# Fitting a helical minibinder to a plasmid stabilization protein

This site asks a binder to cover aliphatic and aromatic side chains while accommodating the glutamates and backbone polar groups beside them, which are costly to bury without partners. The target is a plasmid stabilization system protein from Pseudomonadota, possibly a single domain of it.

Target sequence: MGIVWTEEAIGDLEEILAYYYAEAGPATAQAVEERIVAEIMALTTFPERIRTSDRVPGARELVVRRLPYVVFVKGVPDGVVVLNVVHTARKFPE

The starting minibinder, 84 residues long: NEEQIKELEEFLEELKAEKKIYEKLLKEVEEEFEEVEEEEEPDEEEEEELAELNVEINILEYMVMRNEILIRIIKRLIAELKAQ

Here is the predicted structure of the unmutated complex.
């Protein structure tokens, strides 16, 4: 089972980490990264976790615990595609 | 702050070195995956090996991507601090 990051998801992650490195420092930024990644990696083990999204057919929303982020993912036969990582209070405009 | 800049520069060099290591390991694991995959009609053990190798590939691909992201971020922070 593979995990593929779209260019949009990579950009989302970079924007999030850049914010924390600048505002909160390396230790906090690394902790944020680790939590986001741990939630995504858990999908390869327990893919039936949290499901929803009426905005994107076939997509799931994974709420990152204790952080204000939601990861949009899509299941494919060979794995998971990470579509976006967005702030829960603000949606990424299309 | 010169001490903060020095710490970031050290971190940047670590990220670059790690990326090179991950890229080398990724190539090696990809070669191993291809060797096992070339066998016709793999048995249960070979199918499990392919799955384990695929997990390793995903992790290494993420680590390369992650270090590329962090390198860009840290370079920007260093430049901003030097401009103050």
């Amino acid at each position: 089972m593979g995990i593929v990051w779209t260019e949009e998801a990579i950009g989302d992650l970079e924007e999030i980490l850049a914010y924390y490195y600048a505002e909160a420092g390396p230790a906090t930024a690394q902790a944020v990264e680790e939590r986001i990644v741990a939630e995504i990696m858990a999908l390869t083990t327990f893919p039936e976790r949290i499901r929803t999204s009426d905005r994107v057919p076939g997509a799931r929303e994974l709420v990152v615990r204790r952080l204000p982020y939601v990861v949009f993912v899509k299941g494919v036969p060979d794995g998971v595609v990470v579509l976006n990582v967005v702030h829960t209070a603000r949606k990424f405009p299309e | 702050n010169e001490e903060q800049i020095k710490e970031l520069e050290e971190f940047l060099e670590e990220l670059k070195a790690e990326k090179k290591i991950y890229e080398k390991l990724l190539k090696e694991v990809e070669e191993e995956f291809e060797e096992v995959e070339e066998e016709e009609e793999p048995d249960e053990e070979e199918e499990e090996e392919l799955a384990e190798l695929n997990v390793e590939i995903n992790i290494l691909e993420y680590m390369v991507m992650r270090n590329e992201i962090l390198i860009r971020i840290i370079k920007r922070l260093i430049a901003e601090l030097k401009a103050q």

All structures and binding effects here come from computation, not experiment.

At the start, the binder's second helix supplies most of the interface, running from Asn58, at the backbone of target Met1, to Leu77, beside target Tyr21. Each round makes several replacements in the incumbent, the best binder so far, and is judged against it.

## Round 1: Gly54, Ile65, Leu74, Met77

With glycine in place of Asn54, isoleucine in place of Met65, leucine in place of Ile74 and methionine in place of Leu77, predicted binding is essentially unchanged. Ile65 covers target Trp5 and Ile10 as methionine does. Positions 74 and 77 let go of target Tyr21, while binder Tyr62 and Ile69 gain packing, so losses and gains may cancel. The starting design remains the incumbent.

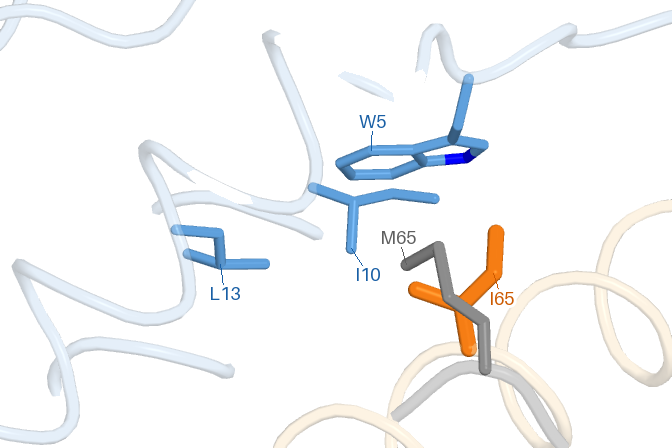
Isoleucine in place of Met65 near target Trp5, Ile10 and Leu13, with the old side chain gray, the new one orange and target residues blue. Only one of the repeated predictions is pictured each time, with dashes for its possible hydrogen bonds; the description keeps to bonds found in a majority of the models.

## Round 2: Asn11, Asp54, Gln62, Met77

Asparagine in place of Phe11, aspartate in place of Asn54, glutamine in place of Tyr62 and methionine in place of Leu77 make predicted affinity fall sharply. No reliable complex emerges, so any explanation rests on the incumbent. There, Tyr62 lies against target Trp5 and Val37 and hydrogen-bonds to target Glu33. Glutamine cannot supply that ring surface, a plausible cost alongside losing the Phe11 ring at target Tyr21.

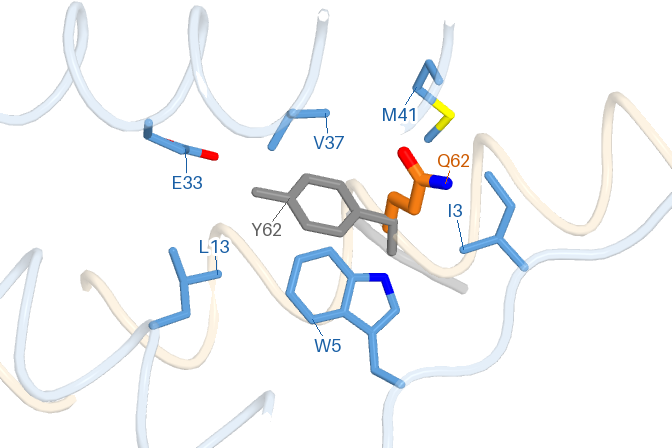
Glutamine in place of Tyr62, overlaid on the incumbent's pose near target Trp5, Glu33 and Val37.

## Round 3: Arg6, Ser54, Gln55, Glu63

A binder with arginine in place of Lys6, serine in place of Asn54, glutamine in place of Val55 and glutamate in place of Met63 is predicted to bind more tightly. Where asparagine only grazes target Met1, serine hydrogen-bonds to its backbone, perhaps steadying this end of the helix. Gln55 brushes target Thr44, and binder Tyr62 and Ile69 now reach target Met41 and Leu13, respectively. Arg6 and Glu63 make no lasting contact. The credit cannot be divided, and all four replacements carry forward.

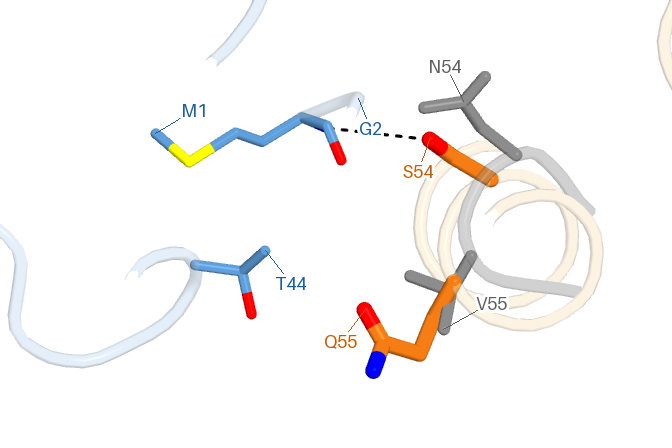
Serine in place of Asn54 and glutamine in place of Val55, with target Met1, Gly2 and Thr44.

## Round 4: Asp61, Leu65, Ala66

With aspartate in place of Glu61, leucine in place of Met65 and alanine in place of Arg66, predicted binding is greatly reduced, and the binder's placement becomes uncertain. Arg66, midway along the interface, packs against target Glu33 and pairs with its charge. Alanine removes that salt bridge, a likely penalty, though leucine may also fit target Trp5 and Ile10 poorly.

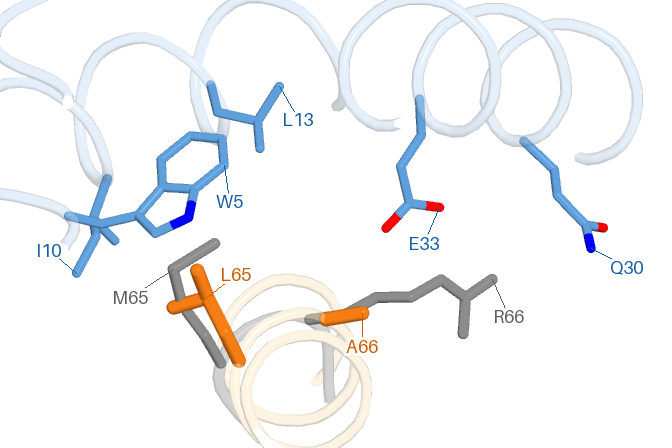
Leucine in place of Met65 and alanine in place of Arg66, with target Trp5, Ile10 and Glu33.

## Round 5: Leu49, Lys51, Ile65, Arg69

Next come leucine in place of Glu49, lysine in place of Ala51, isoleucine in place of Met65 and arginine in place of Ile69. Predicted affinity falls steeply, leaving no dependable structure. Ile69 rests on target Ile10, Leu13 and Glu14. Despite that nearby acid, arginine probably forces charge onto a largely nonpolar patch. Binder positions 49 and 51 lack steady contacts, making them less likely causes.

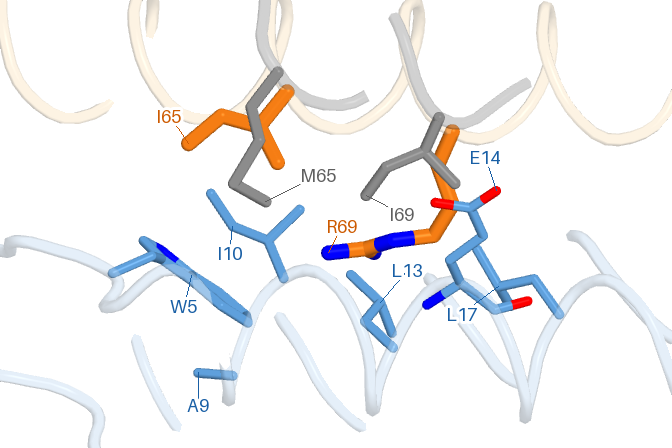
Arginine in place of Ile69 and isoleucine in place of Met65, overlaid on the incumbent's pose near target Trp5, Ile10, Leu13 and Glu14.

## Round 6: Phe58, Pro61, Met69, Lys72

Given phenylalanine in place of Asn58, proline in place of Glu61, methionine in place of Ile69 and lysine in place of Arg72, the design is predicted to bind far more weakly. Phe58 contacts target Met1, Gly2 and Val4 but cannot reproduce asparagine's hydrogen bonds to the backbone of target Met1 and Ile3. Binder Ser54 loses its hydrogen bond too, and proline may distort the helix. Met69 still packs and Lys72 keeps the salt bridge to target Glu14, which suggests the trouble lies nearer 58 and 61.

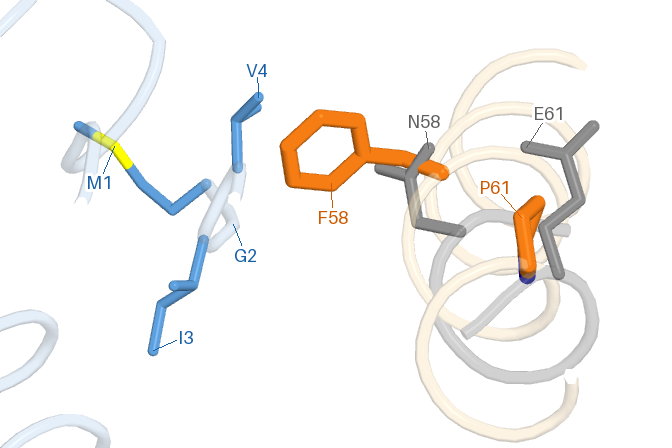
Phenylalanine in place of Asn58 and proline in place of Glu61 beside target Met1 to Val4, with the old binder laid onto the new pose.

## Round 7: Tyr11, Tyr54, Leu55, Leu73

Tyrosine in place of both Phe11 and Ser54, with leucine in place of both Gln55 and Ile73, leaves predicted binding much reduced. The binding geometry is unresolved. In the incumbent, Ile73 nestles among target Glu14, Leu17, Ala18 and Tyr21, where even an isomer might fit differently. Tyr54 may also be too large to copy serine's backbone hydrogen bond.

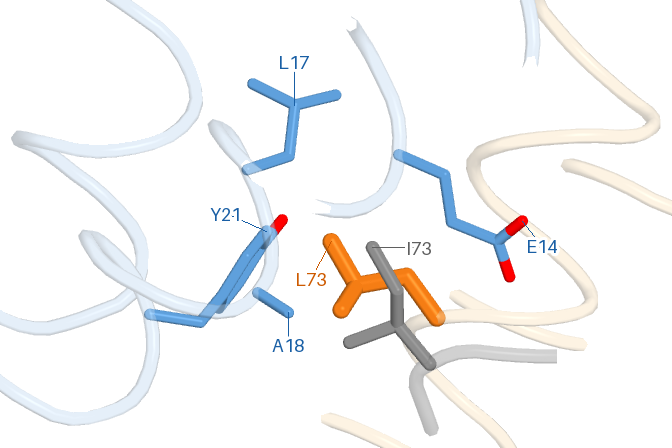
Leucine in place of Ile73, with target Glu14, Leu17, Ala18 and Tyr21.

## Round 8: His65, Ala66, Ala76

With histidine in place of Met65 and alanine in place of both Arg66 and Arg76, predicted affinity falls a long way, and no trustworthy arrangement appears. As in round 4, target Glu33 loses its salt-bridge partner. Both rounds also alter position 65, here putting a polar ring where target Trp5 and Ile10 had nonpolar cover, so neither isolates Arg66.

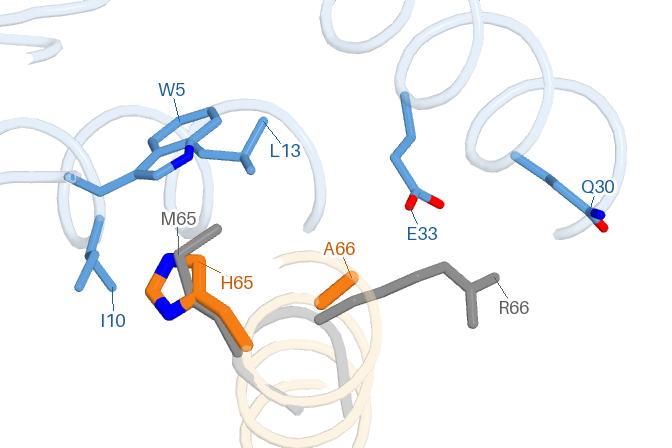
Alanine in place of Arg66 and histidine in place of Met65, overlaid on the incumbent's pose near target Trp5, Ile10 and Glu33.

## Round 9: Trp54, Tyr72, Phe73

The variant with tryptophan in place of Ser54, tyrosine in place of Arg72 and phenylalanine in place of Ile73 is predicted to bind much more weakly. It cannot be placed with confidence. The rings remove serine's hydroxyl and the charge that pairs with target Glu14, and Phe73 may crowd the target helix around Ala18.

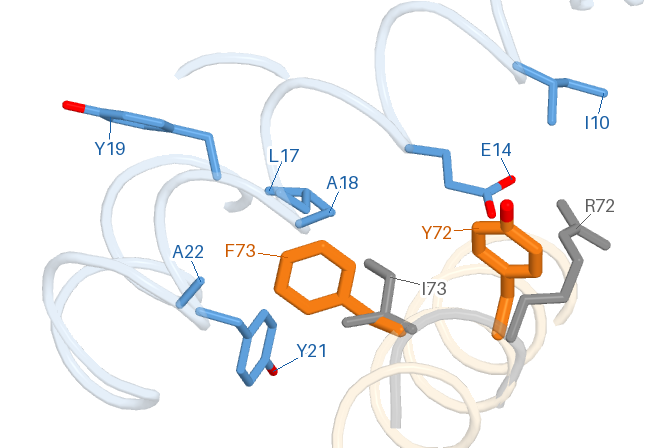
Phenylalanine in place of Ile73 and tyrosine in place of Arg72, overlaid on the incumbent's pose near target Glu14, Ala18 and Tyr21.

## Round 10: Arg54, Asn62, Ala74, Met77

This round puts arginine in place of Ser54, asparagine in place of Tyr62, alanine in place of Ile74 and methionine in place of Leu77. Predicted binding is severely reduced, with no clear docking position. Asparagine seems too small and polar to span target Trp5, Glu33, Val37 and Met41 as tyrosine does, and Ala74 probably falls short of target Tyr21.

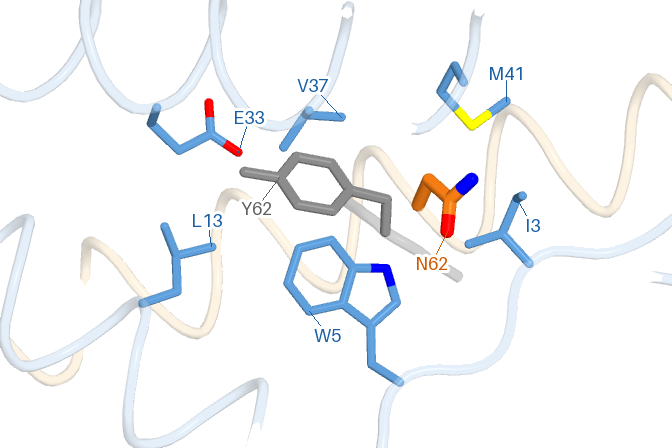
Asparagine in place of Tyr62, with target Trp5, Glu33, Val37 and Met41.

## Round 11: Val11, Asn55, Ala62, Trp65

With valine in place of Phe11, asparagine in place of Gln55, alanine in place of Tyr62 and tryptophan in place of Met65, predicted affinity falls heavily, and the modelled complex is unreliable. Tyr62 and Met65, a helical turn apart, share target Trp5. Shrinking one and enlarging the other could leave a cavity beside a clash.

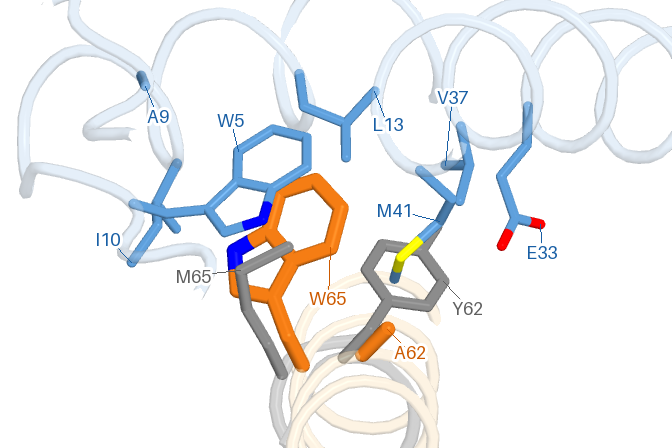
Tryptophan in place of Met65 and alanine in place of Tyr62, overlaid on the incumbent's pose near target Trp5, Ile10 and Val37.

## Round 12: Glu11, Pro65, Trp72, Leu73

Glutamate in place of Phe11, proline in place of Met65, tryptophan in place of Arg72 and leucine in place of Ile73 give a design predicted to bind far more weakly. Its orientation is uncertain. Proline lacks the backbone NH a helix relies on and may disrupt the stretch facing target Trp5, while Trp72 cannot form the salt bridge to target Glu14.

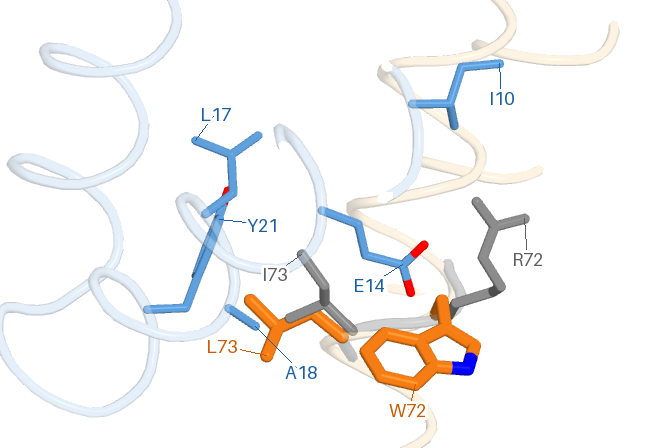
Leucine in place of Ile73 and tryptophan in place of Arg72, overlaid on the incumbent's pose near target Glu14, Leu17 and Tyr21.

## Round 13: Tyr11, Leu55, Leu59, Lys61

With tyrosine in place of Phe11, leucine in place of both Gln55 and Ile59, and lysine in place of Glu61, predicted binding is strongly reduced. Yet Tyr11, on the first helix, gains a hydrogen bond to target Tyr21, and only glancing contacts with target Thr44 and Ile3 disappear. The contacts do not explain so large a loss.

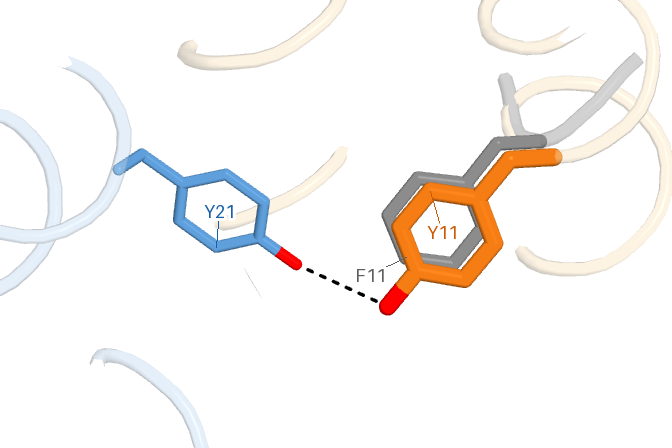
Tyrosine in place of Phe11, beside target Tyr21.

## Round 14: Thr29, Gly40, Lys51, Met69

Next come threonine in place of Val29, glycine in place of Glu40, lysine in place of Ala51 and methionine in place of Ile69. Predicted affinity rises, making this the incumbent. Only position 69 steadily touches the target, keeping target Leu13 and Glu14 and trading Ile10 for Leu17. A flexible nonpolar chain may suit that surface. However, the hydrogen bonds to target Met1 and packing on target Met41 are lost, so contacts explain the gain only partly. The other replacements, including Gly40 in the loop, could act indirectly.

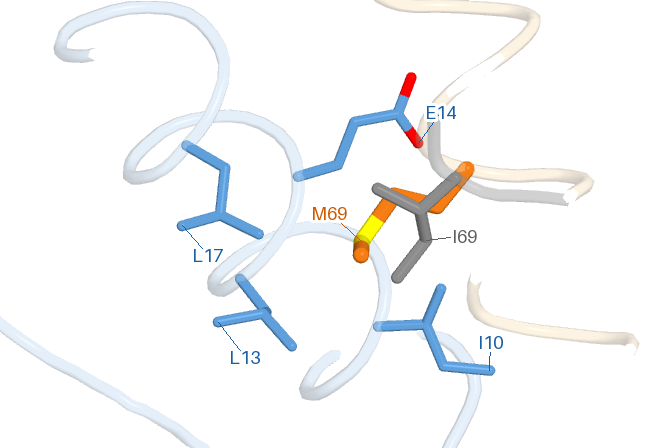
Methionine in place of Ile69, with target Ile10, Leu13, Glu14 and Leu17.

## Round 15: Gln10, Ile65, Ala80

With glutamine in place of Glu10, isoleucine in place of Met65 and alanine in place of Glu80, predicted binding is improved, and all three carry forward. Ile65 keeps target Trp5 and Ile10, while Gln10 and Ala80 make no steady contact. Binder Ser54 and Asn58 regain their hydrogen bonds to target Met1, and Tyr62 reaches target Leu13, though Met69 leaves target Leu17. Ile65 may help seat the helix, but it also appears in rounds 1 and 5 without a gain, so any benefit seems to depend on context.

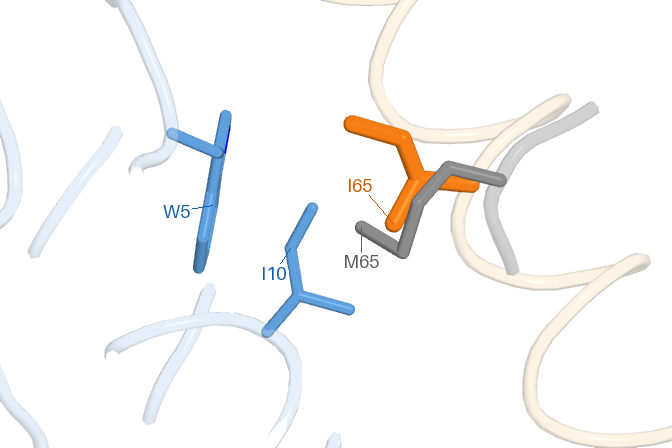
Isoleucine in place of Met65, with target Trp5 and Ile10.

## Round 16: Asn69, Glu73, Lys76, Gly77

Asparagine in place of Met69, glutamate in place of Ile73, lysine in place of Arg76 and glycine in place of Leu77 make predicted affinity fall drastically. No convincing complex remains. Met69 and Ile73 cover the target helix from Ile10 to Tyr21. Polar groups there probably shed water for little return, and Glu73 may repel target Glu14.

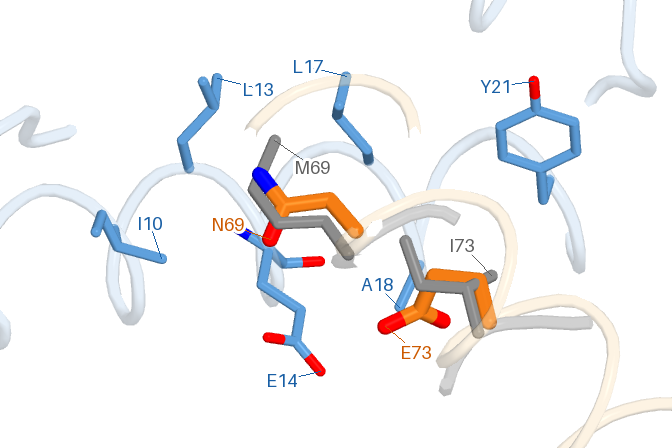
Glutamate in place of Ile73 and asparagine in place of Met69, overlaid on the incumbent's pose near target Ile10, Glu14 and Tyr21.

## Round 17: Asp54, Lys58, Val69, Glu76

Carrying aspartate in place of Ser54, lysine in place of Asn58, valine in place of Met69 and glutamate in place of Arg76, the binder is predicted to bind much more weakly. Its position is poorly defined. Charged groups likely disrupt the hydrogen bonds that Ser54 and Asn58 make with the target backbone, and valine may be too short to cover target Ile10 and Leu13.

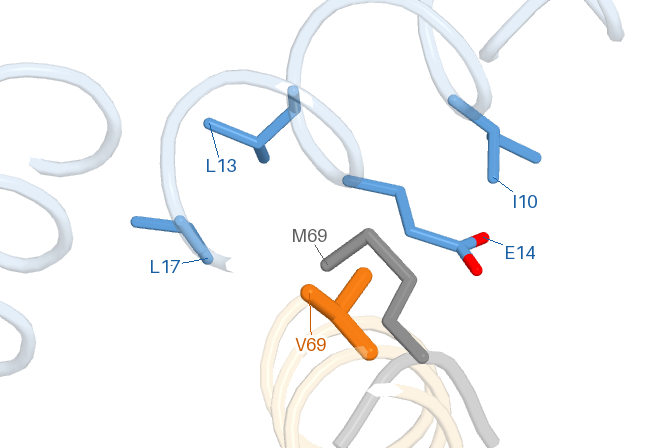
Valine in place of Met69, overlaid on the incumbent's pose near target Ile10, Leu13 and Glu14.

## Round 18: Gln58, Lys61, Phe62, Gly72

With glutamine in place of Asn58, lysine in place of Glu61, phenylalanine in place of Tyr62 and glycine in place of Arg72, predicted binding is greatly reduced, without a reliable structure. Even conservative replacements can remove specific chemistry: Phe62 lacks the hydroxyl for target Glu33, and Gln58 may overshoot the target backbone. Gly72 also forfeits the salt bridge to target Glu14, so the cause stays open.

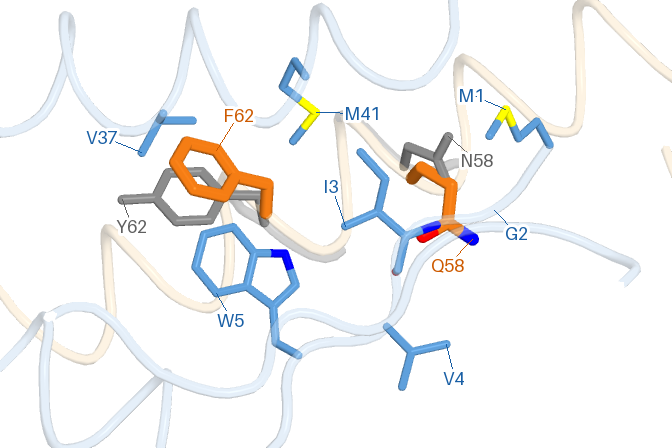
Phenylalanine in place of Tyr62 and glutamine in place of Asn58, with target Met1 to Trp5, Val37 and Met41.

## The resulting design and what the target wants

The best design combines rounds 3, 14 and 15. It is predicted to bind far more tightly than the start, through a confidently modelled interface.

Its sequence: NEEQIRELEQFLEELKAEKKIYEKLLKETEEEFEEVEEEGEPDEEEEEELKELSQEINILEYEVIRNEMLIRIIKRLIAALKAQ

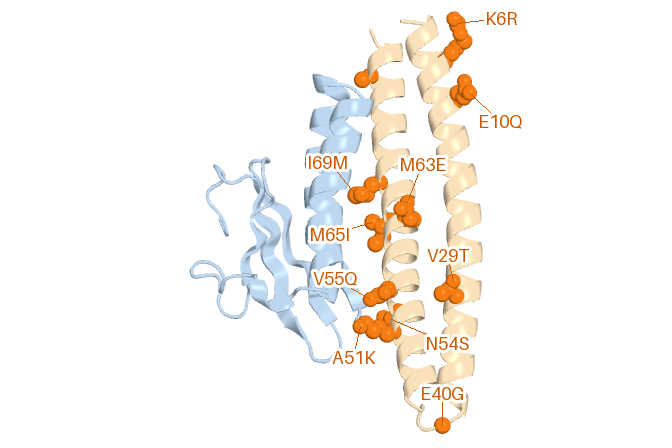
The final complex, with the target pale blue, the binder pale orange and side chains that differ from the start as orange spheres.

The predictions favor a helix with a nonpolar stripe flanked by well-placed polar groups, although grouped replacements leave each preference an inference. The stripe wants tyrosine at 62, covering target Trp5, Leu13, Val37 and Met41 while hydrogen-bonding to target Glu33. It continues with isoleucine or methionine at 65 and 69, best as Ile65 and Met69, and isoleucine at 73. Binder Phe11, Leu70 and Ile74 complete the cover over target Tyr21.

At the edges, the predictions favor small neutral side chains, Ser54 and Asn58, for the target's N-terminal backbone, and arginines at 66 and 72 for target Glu33 and Glu14. They disfavor polar or charged groups within the stripe, added bulky rings at 54, 58, 65 or 73, proline in the binding helix, and the loss of either salt bridge.